# Side-chain edits in a nanobody designed against BolA

The binding site on BolA, a DNA-binding transcriptional regulator from Alphaproteobacteria, poses a mixed chemical problem. Aromatic rings lie among basic side chains on a helical surface, next to a strand that offers backbone hydrogen bonds and an acidic side chain. A binder has to cover the nonpolar parts while accommodating the charges around them.

Target sequence: MNRKKRIESLLLKNFINWKFTVIDNSAQHSGHNNFDGTQETHFCIIIKKPFSSKDNRISIHRKIYKLLKDDFQNGLHALEIKIAN

Starting nanobody sequence: EVQLVESGGGLVQAGGSLRLFCAASGFNVDNYAVSWLRQAPGKRREWVALIASDSLTYYADSVKDRFTISRDNAKNTVSLQMNSLKPEDTAIYFCARGDLGMLSRYVSDYHYWGQGTQVTVSS

This is the structural model for those sequences.
Amino acid sequence: MNRKKRIESLLLKNFINWKFTVIDNSAQHSGHNNFDGTQETHFCIIIKKPFSSKDNRISIHRKIYKLLKDDFQNGLHALEIKIAN
Amino acid sequence: EVQLVESGGGLVQAGGSLRLFCAASGFNVDNYAVSWLRQAPGKRREWVALIASDSLTYYADSVKDRFTISRDNAKNTVSLQMNSLKPEDTAIYFCARGDLGMLSRYVSDYHYWGQGTQVTVSS
Repeated sequence: MNRKKRIESLLLKNFINWKFTVIDNSAQHSGHNNFDGTQETHFCIIIKKPFSSKDNRISIHRKIYKLLKDDFQNGLHALEIKIAN
Repeated sequence: EVQLVESGGGLVQAGGSLRLFCAASGFNVDNYAVSWLRQAPGKRREWVALIASDSLTYYADSVKDRFTISRDNAKNTVSLQMNSLKPEDTAIYFCARGDLGMLSRYVSDYHYWGQGTQVTVSS
């Protein structure tokens, strides 16, 4: 399973009925140290907070960071989280 | 206004230890990923370590198991404990922060910087 699909799966499982978009920005940052086989290193997650959720912005960031701990240790180099209306 | 002020640099013998401090103002350090980065003479600035808002920590391979990043929320500071120092650790060390929700090892993702503190490791 590639990293994009892994992230989507984790979000579906942990943010039930939330809407989100996972964007692989790695091609836009492909000059990083010219690692052969270094792919899927930069992601942006756009997540829409449902009206019924009481989560605040900081708690959403912390939850996603925790879910992606292993990814950030294993090839994920940059993660941007945007919370949309 | 966001400010970051590094301190604790100095001259130390190889094998020694040093602790750096980053005093932050204008934001709460527990809400952002905060990193240490360094620039050795004649080299590009490189990422060293970060502490994320959930307190998870990450390190560059070159410093793993020798350096420890930590956070003191009451003092609004981030620290870097540097053990088993080598001459190649000689650099200006910077504390830096990116935008809210950014977790990154790349220098270009950091927009707020301290002035740096010099660490010199002699053989």

All structures and binding effects described here are computed and would need to be checked by experiment. Numbering is sequential along each chain and follows no antibody scheme. Each step edits the running best, initially the starting nanobody, and is compared with it.

## Step 1: L56S

The CDR2 edit L56S is predicted to be strongly beneficial. Serine rests against target K69, as leucine does, and new contacts appear elsewhere: binder Y58 reaches target K69, and binder N31 hydrogen bonds to target R62. A small polar residue may suit the charged surroundings and leave Y58 room to approach. This variant becomes the running best.

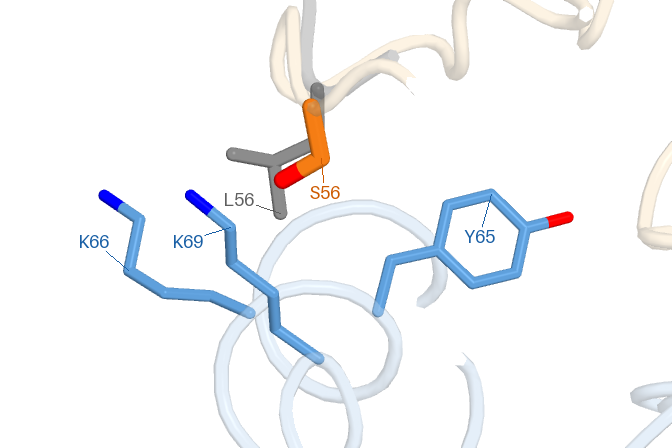
L56S is shown with the old side chain in gray, the new one in orange, and target Y65, K66 and K69 in blue. The close-ups each come from a single predicted structure, whose polar contacts are dashed; the description keeps to bonds found in a majority of the models.

## Step 2: N31R and Y58N

With N31R in CDR1 and Y58N in CDR2, predicted affinity decreases sharply. In the running best, binder N31 contacts target I58 and R62, while binder Y58 lies across target K69, F72 and Q73. The variant cannot be placed reliably on the target. Added positive charge near R62 or loss of the aromatic ring could be responsible, and neither edit is kept.

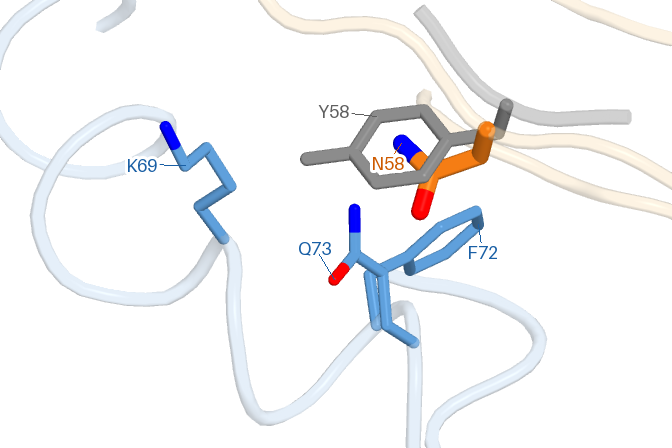
Y58N is shown beside target K69, F72 and Q73.

## Step 3: S53T, L100I and R105K

Combining S53T in CDR2 with L100I and R105K in CDR3 is expected to help. Binder T53 keeps the backbone hydrogen bond to target R62 and adds contact with target Y65. Binder I100 still touches target H61 but exchanges target I58 for R57. Binder K105 retains the hydrogen bonds to the backbones of target F72 and H77, although here it packs against F72 alone.

Elsewhere, binder N31 loses its bond to target R62, and binder D54 loses contact with target Y65. This comparison cannot assign the gain to any one edit. All three are carried forward.

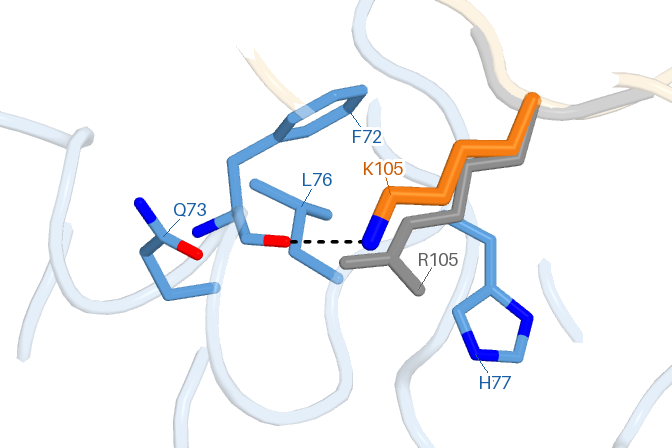
R105K is shown with target F72, Q73, L76 and H77.

## Step 4: K105R

The predicted effect of the reversal K105R is negative. Arginine makes the same hydrogen bonds as lysine and adds packing against target H77, so the contacts do not explain the result. The single edit does isolate a modelled preference for lysine, which stays.

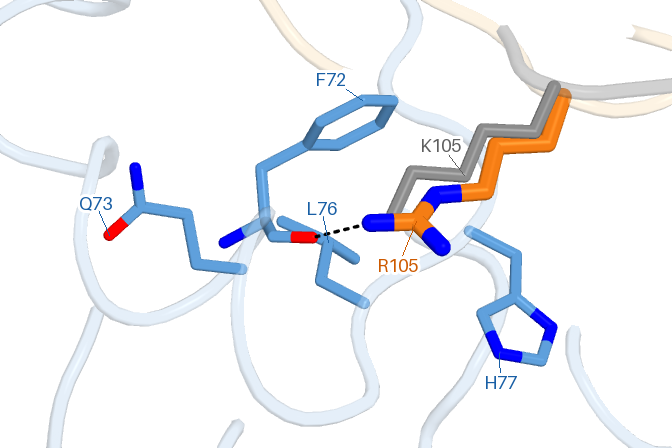
K105R is shown with target F72, Q73, L76 and H77.

## Step 5: T53S

Predicted affinity increases with the reversal T53S. Serine keeps the backbone hydrogen bond to target R62 and gives up contact with target Y65, which binder D54 regains. The extra methyl group of threonine may hinder the way this loop settles against the helix. S53 is restored in the running best.

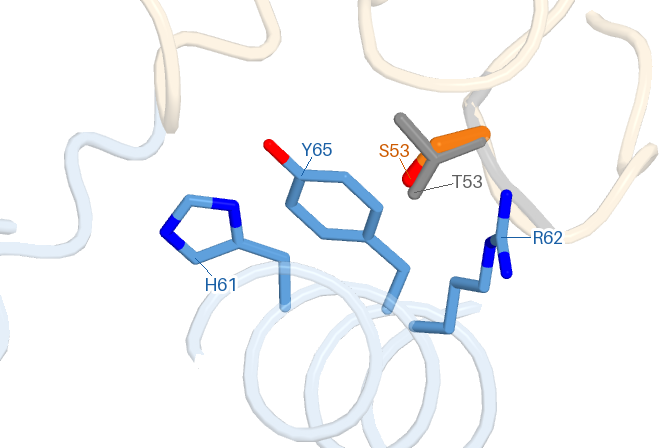
T53S is shown near target H61, R62 and Y65.

## Step 6: A52W

A52W, in CDR2, is predicted to be strongly deleterious. The alanine only grazes target Y65, and the tryptophan variant yields no dependable bound structure. A likely reading is that the space beside Y65 is too tight for an indole ring, since a light contact need not imply an empty pocket. A52 is retained.

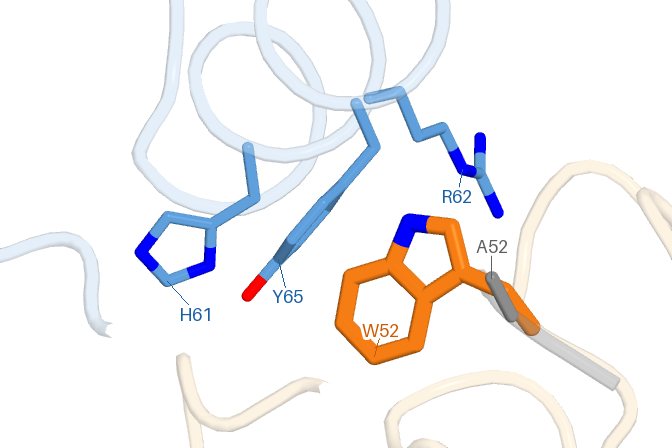
A52W is shown near target H61, R62 and Y65.

## Step 7: L103I

The CDR3 edit L103I is expected to hurt. Both isomers pack against target Y65 and F72 and pair through their backbone with target L79. With isoleucine, however, binder L50 and K105 no longer pack against F72, and binder S56 loses target K69. Moving the branch closer to the backbone may disturb the fit of the surrounding interface. The running best keeps L103.

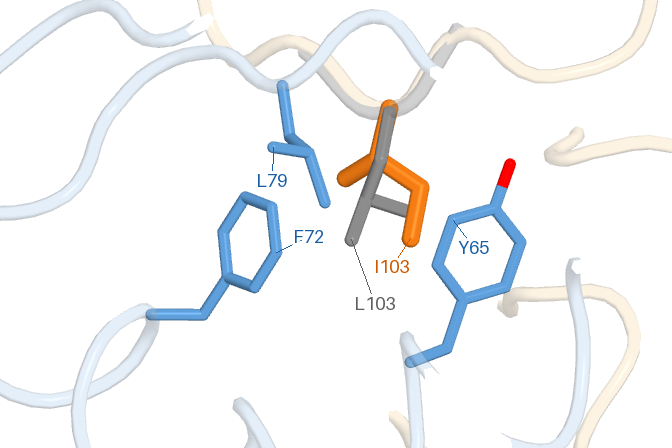
L103I is shown among target Y65, F72 and L79.

## Step 8: S56N and S104M

Together, S56N and S104M have a large negative predicted effect. Before the edits, binder S56 touches target K69 and binder S104, in CDR3, touches target A78. Afterward, the binding arrangement is too uncertain to assign contacts. Both edits enlarge a small residue, so crowding at either site is plausible. Both serines stay.

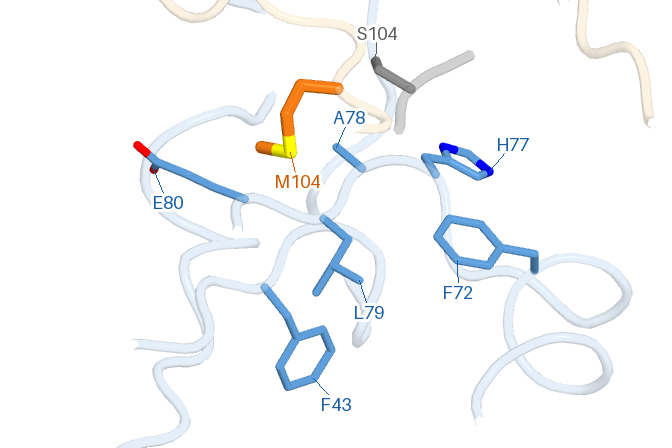
S104M is shown with target F43, F72, H77, A78, L79 and E80.

## Step 9: I100L and M102R

The CDR3 pair I100L and M102R is predicted to be beneficial. Where binder M102 simply lies against target E80, arginine adds a salt bridge to it, along with a backbone hydrogen bond to target Y65. Binder L100 keeps contact with target H61 but loses target I58. Contacts from binder L50 to target F72 and from binder S104 to target A78 also disappear.

The new charge pair is a plausible source of the gain, though the two edits are not separated here. Both enter the running best.

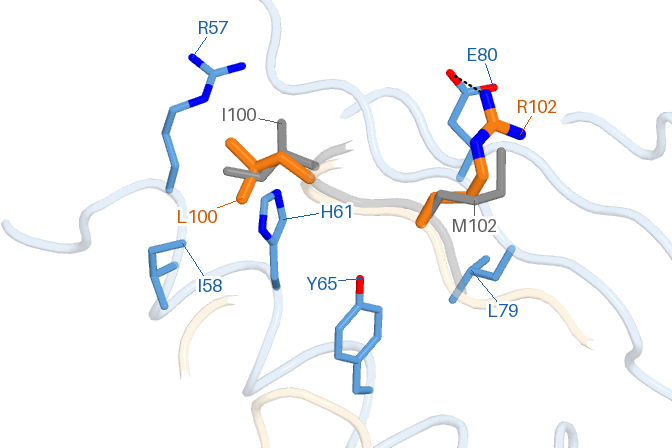
I100L and M102R are shown with target R57, I58, H61, Y65, L79 and E80.

## Step 10: R102T

With R102T, predicted affinity decreases. Threonine preserves the backbone hydrogen bond to target Y65 but loses both the packing and the salt bridge with target E80. Renewed contact between binder S104 and target A78 does not compensate. The length and charge of arginine both appear useful, and R102 stays.

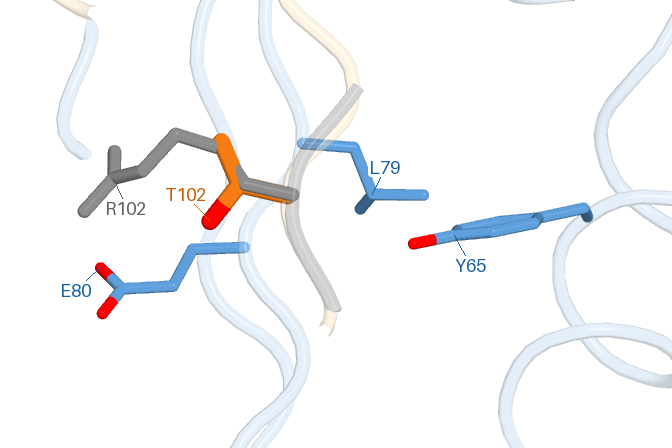
R102T is shown beside target Y65, L79 and E80.

## Step 11: R102E

R102E is expected to hurt substantially. The backbone bond to target Y65 again survives, and binder S104 again touches target A78, but a carboxylate now sits close to target E80. Replacing attraction with repulsion would explain why the predicted penalty exceeds that of neutral threonine. The edit is discarded.

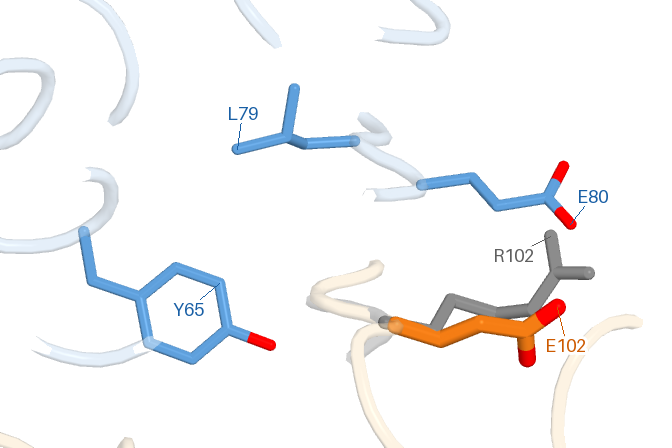
R102E is shown beside target Y65, L79 and E80.

## Step 12: D30E, S56I and K105W

The combination of D30E, S56I and K105W is predicted to be strongly deleterious. In CDR1, binder E30 keeps the backbone hydrogen bond to target R62 but lacks the salt bridge that aspartate makes. Binder I56 still touches target K69. Binder W105 packs against target F72 and H77 and keeps the backbone pairing with H77, but loses the hydrogen bond to the F72 backbone.

Binder D54 and Y58 also lose contact with target Y65 and K69, respectively, while binder S104 gains target A78. Lost polar interactions and added bulk may both contribute, and no single edit can be blamed. None is kept.

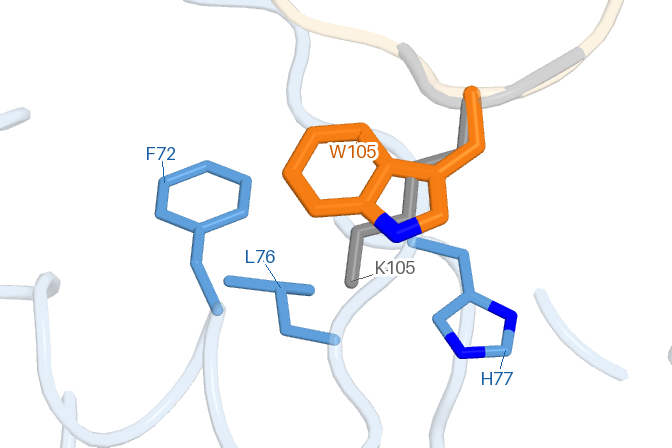
K105W is shown with target F72, L76 and H77.

## Step 13: K105E

Predicted affinity falls steeply with K105E. Binder K105 lies against target F72 and H77 and donates a hydrogen bond to the F72 backbone, whereas the glutamate variant has no well-defined binding mode. A carboxylate cannot donate that bond and is probably a poor neighbor for a backbone carbonyl. Lysine remains in place.

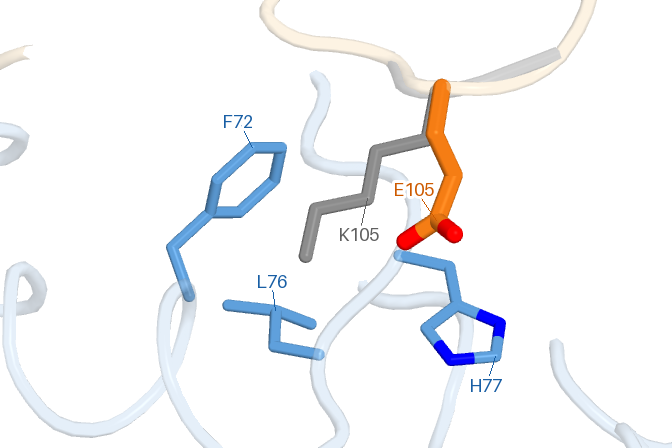
K105E is shown with target F72, L76 and H77, with the variant superimposed on the pose of the earlier design.

## Step 14: S53N and R102F

For S53N with R102F, the predicted effect is strongly negative. Binder N53 keeps the backbone bond to target R62 and adds packing against R62 and target Y65. Binder F102 still touches target E80 but loses the salt bridge and the backbone bond to Y65, while binder S104 regains target A78. The missing charge fits the earlier results at position 102, although a larger residue at position 53 may also be costly. The running best is unchanged.

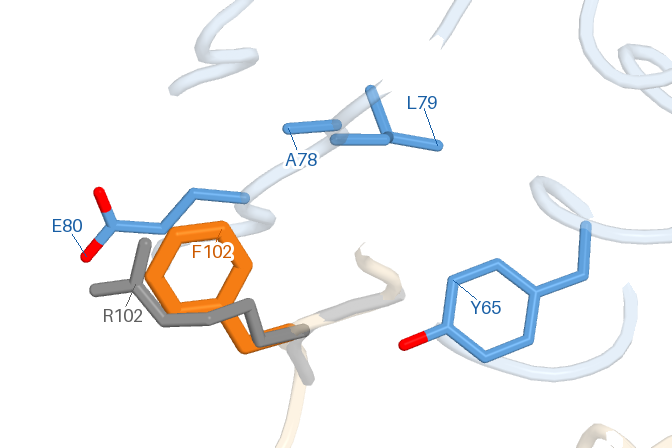
R102F is shown with target Y65, A78, L79 and E80.

## Step 15: L103K

L103K is expected to hurt severely. Leucine sits against the rings of target Y65 and F72 while its backbone pairs with target L79. No trustworthy complex emerges with lysine, probably because burying a charged amine in this nonpolar patch strips it of water without supplying a partner. L103 is retained.

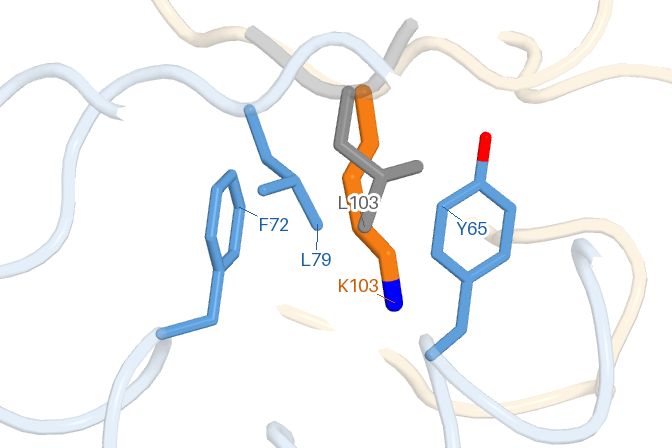
L103K is shown with target Y65, F72 and L79, with the variant overlaid on the pose of the earlier design.

## Step 16: Y58H

Y58H is predicted to be deleterious. Histidine touches target K69, F72 and Q73 just as tyrosine does, and binder L50 gains contact with F72, so the contacts alone do not account for the loss. The smaller, more polar ring may cover this surface less effectively. Y58 stays.

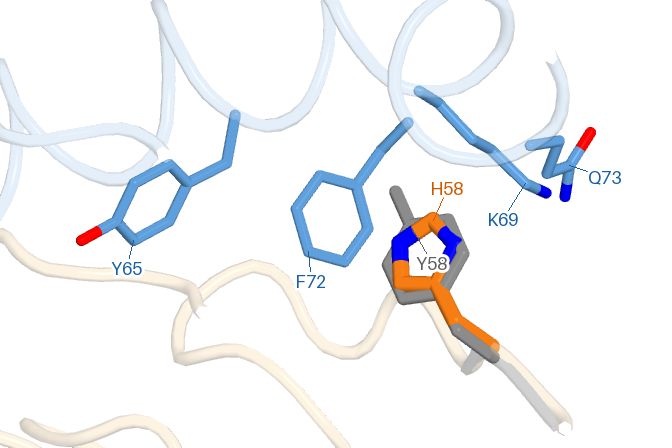
Y58H is shown beside target Y65, K69, F72 and Q73.

## Step 17: Y58F and R102F

Predicted affinity decreases greatly when Y58F is paired with R102F. Binder F58 keeps the contacts with target K69, F72 and Q73. Binder F102 keeps the backbone bond to target Y65 and packs against target L79 and E80, and binder S104 regains target A78, but the salt bridge is gone. Its loss is a likely contributor, though a cost from removing the tyrosine hydroxyl cannot be excluded. Neither edit is carried forward.

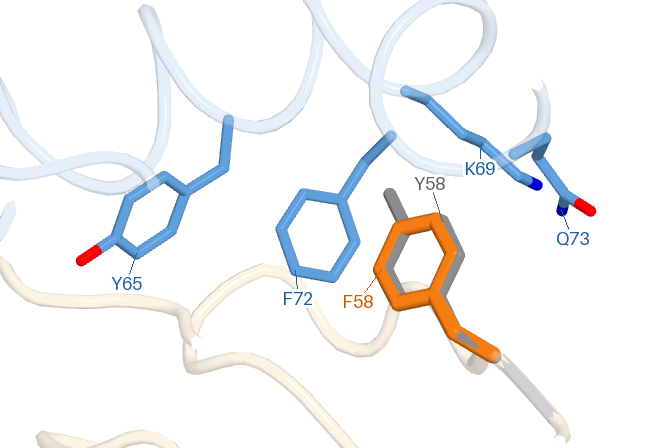
Y58F is shown beside target Y65, K69, F72 and Q73.

## The design carrying L56S, M102R and R105K

The best design overall is the variant from step 9, which differs from the start by L56S, M102R and R105K. Its predicted binding is much better than that of the starting nanobody, and its interface is modelled with confidence.

Final sequence: EVQLVESGGGLVQAGGSLRLFCAASGFNVDNYAVSWLRQAPGKRREWVALIASDSSTYYADSVKDRFTISRDNAKNTVSLQMNSLKPEDTAIYFCARGDLGRLSKYVSDYHYWGQGTQVTVSS

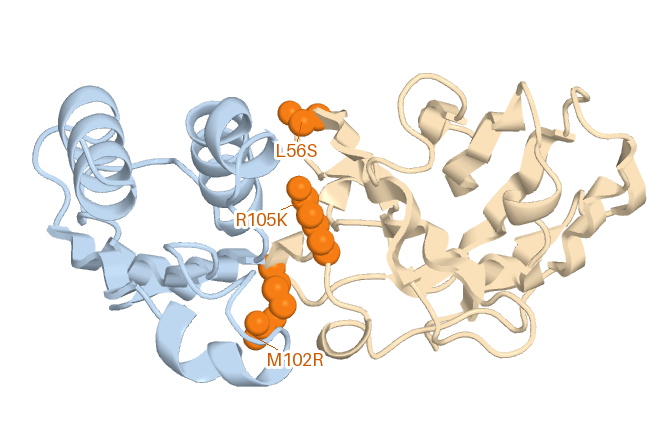
The whole final complex is shown with the target in pale blue, the binder in pale orange, and the side chains that differ from the start as orange spheres.

## What the predictions favor at this site

CDR3 carries much of the modelled interface. Binder G101, L103 and K105 pair backbone to backbone with target I81, L79 and H77, respectively. Binder L100 touches target H61, and binder Y106, which is never varied, covers target H32, H42, H77 and A78. Along this loop, the predictions favor arginine at position 102 opposite target E80, leucine at 103 against target Y65 and F72, and lysine at 105 to donate a hydrogen bond to the F72 backbone.

CDR1 and CDR2 hold the helical surface, where binder D30, N31, S53 and D54 surround target R62. Here the predictions favor small side chains at binder positions 52, 53 and 56, and a tyrosine at 58 spanning target K69, F72 and Q73.

They disfavor negative charge at binder positions 102 and 105, lysine at 103, and a bulky ring at 52. Even conservative replacements, such as threonine at 53, isoleucine at 103 or arginine at 105, lower predicted affinity, so side-chain shape appears to matter alongside charge.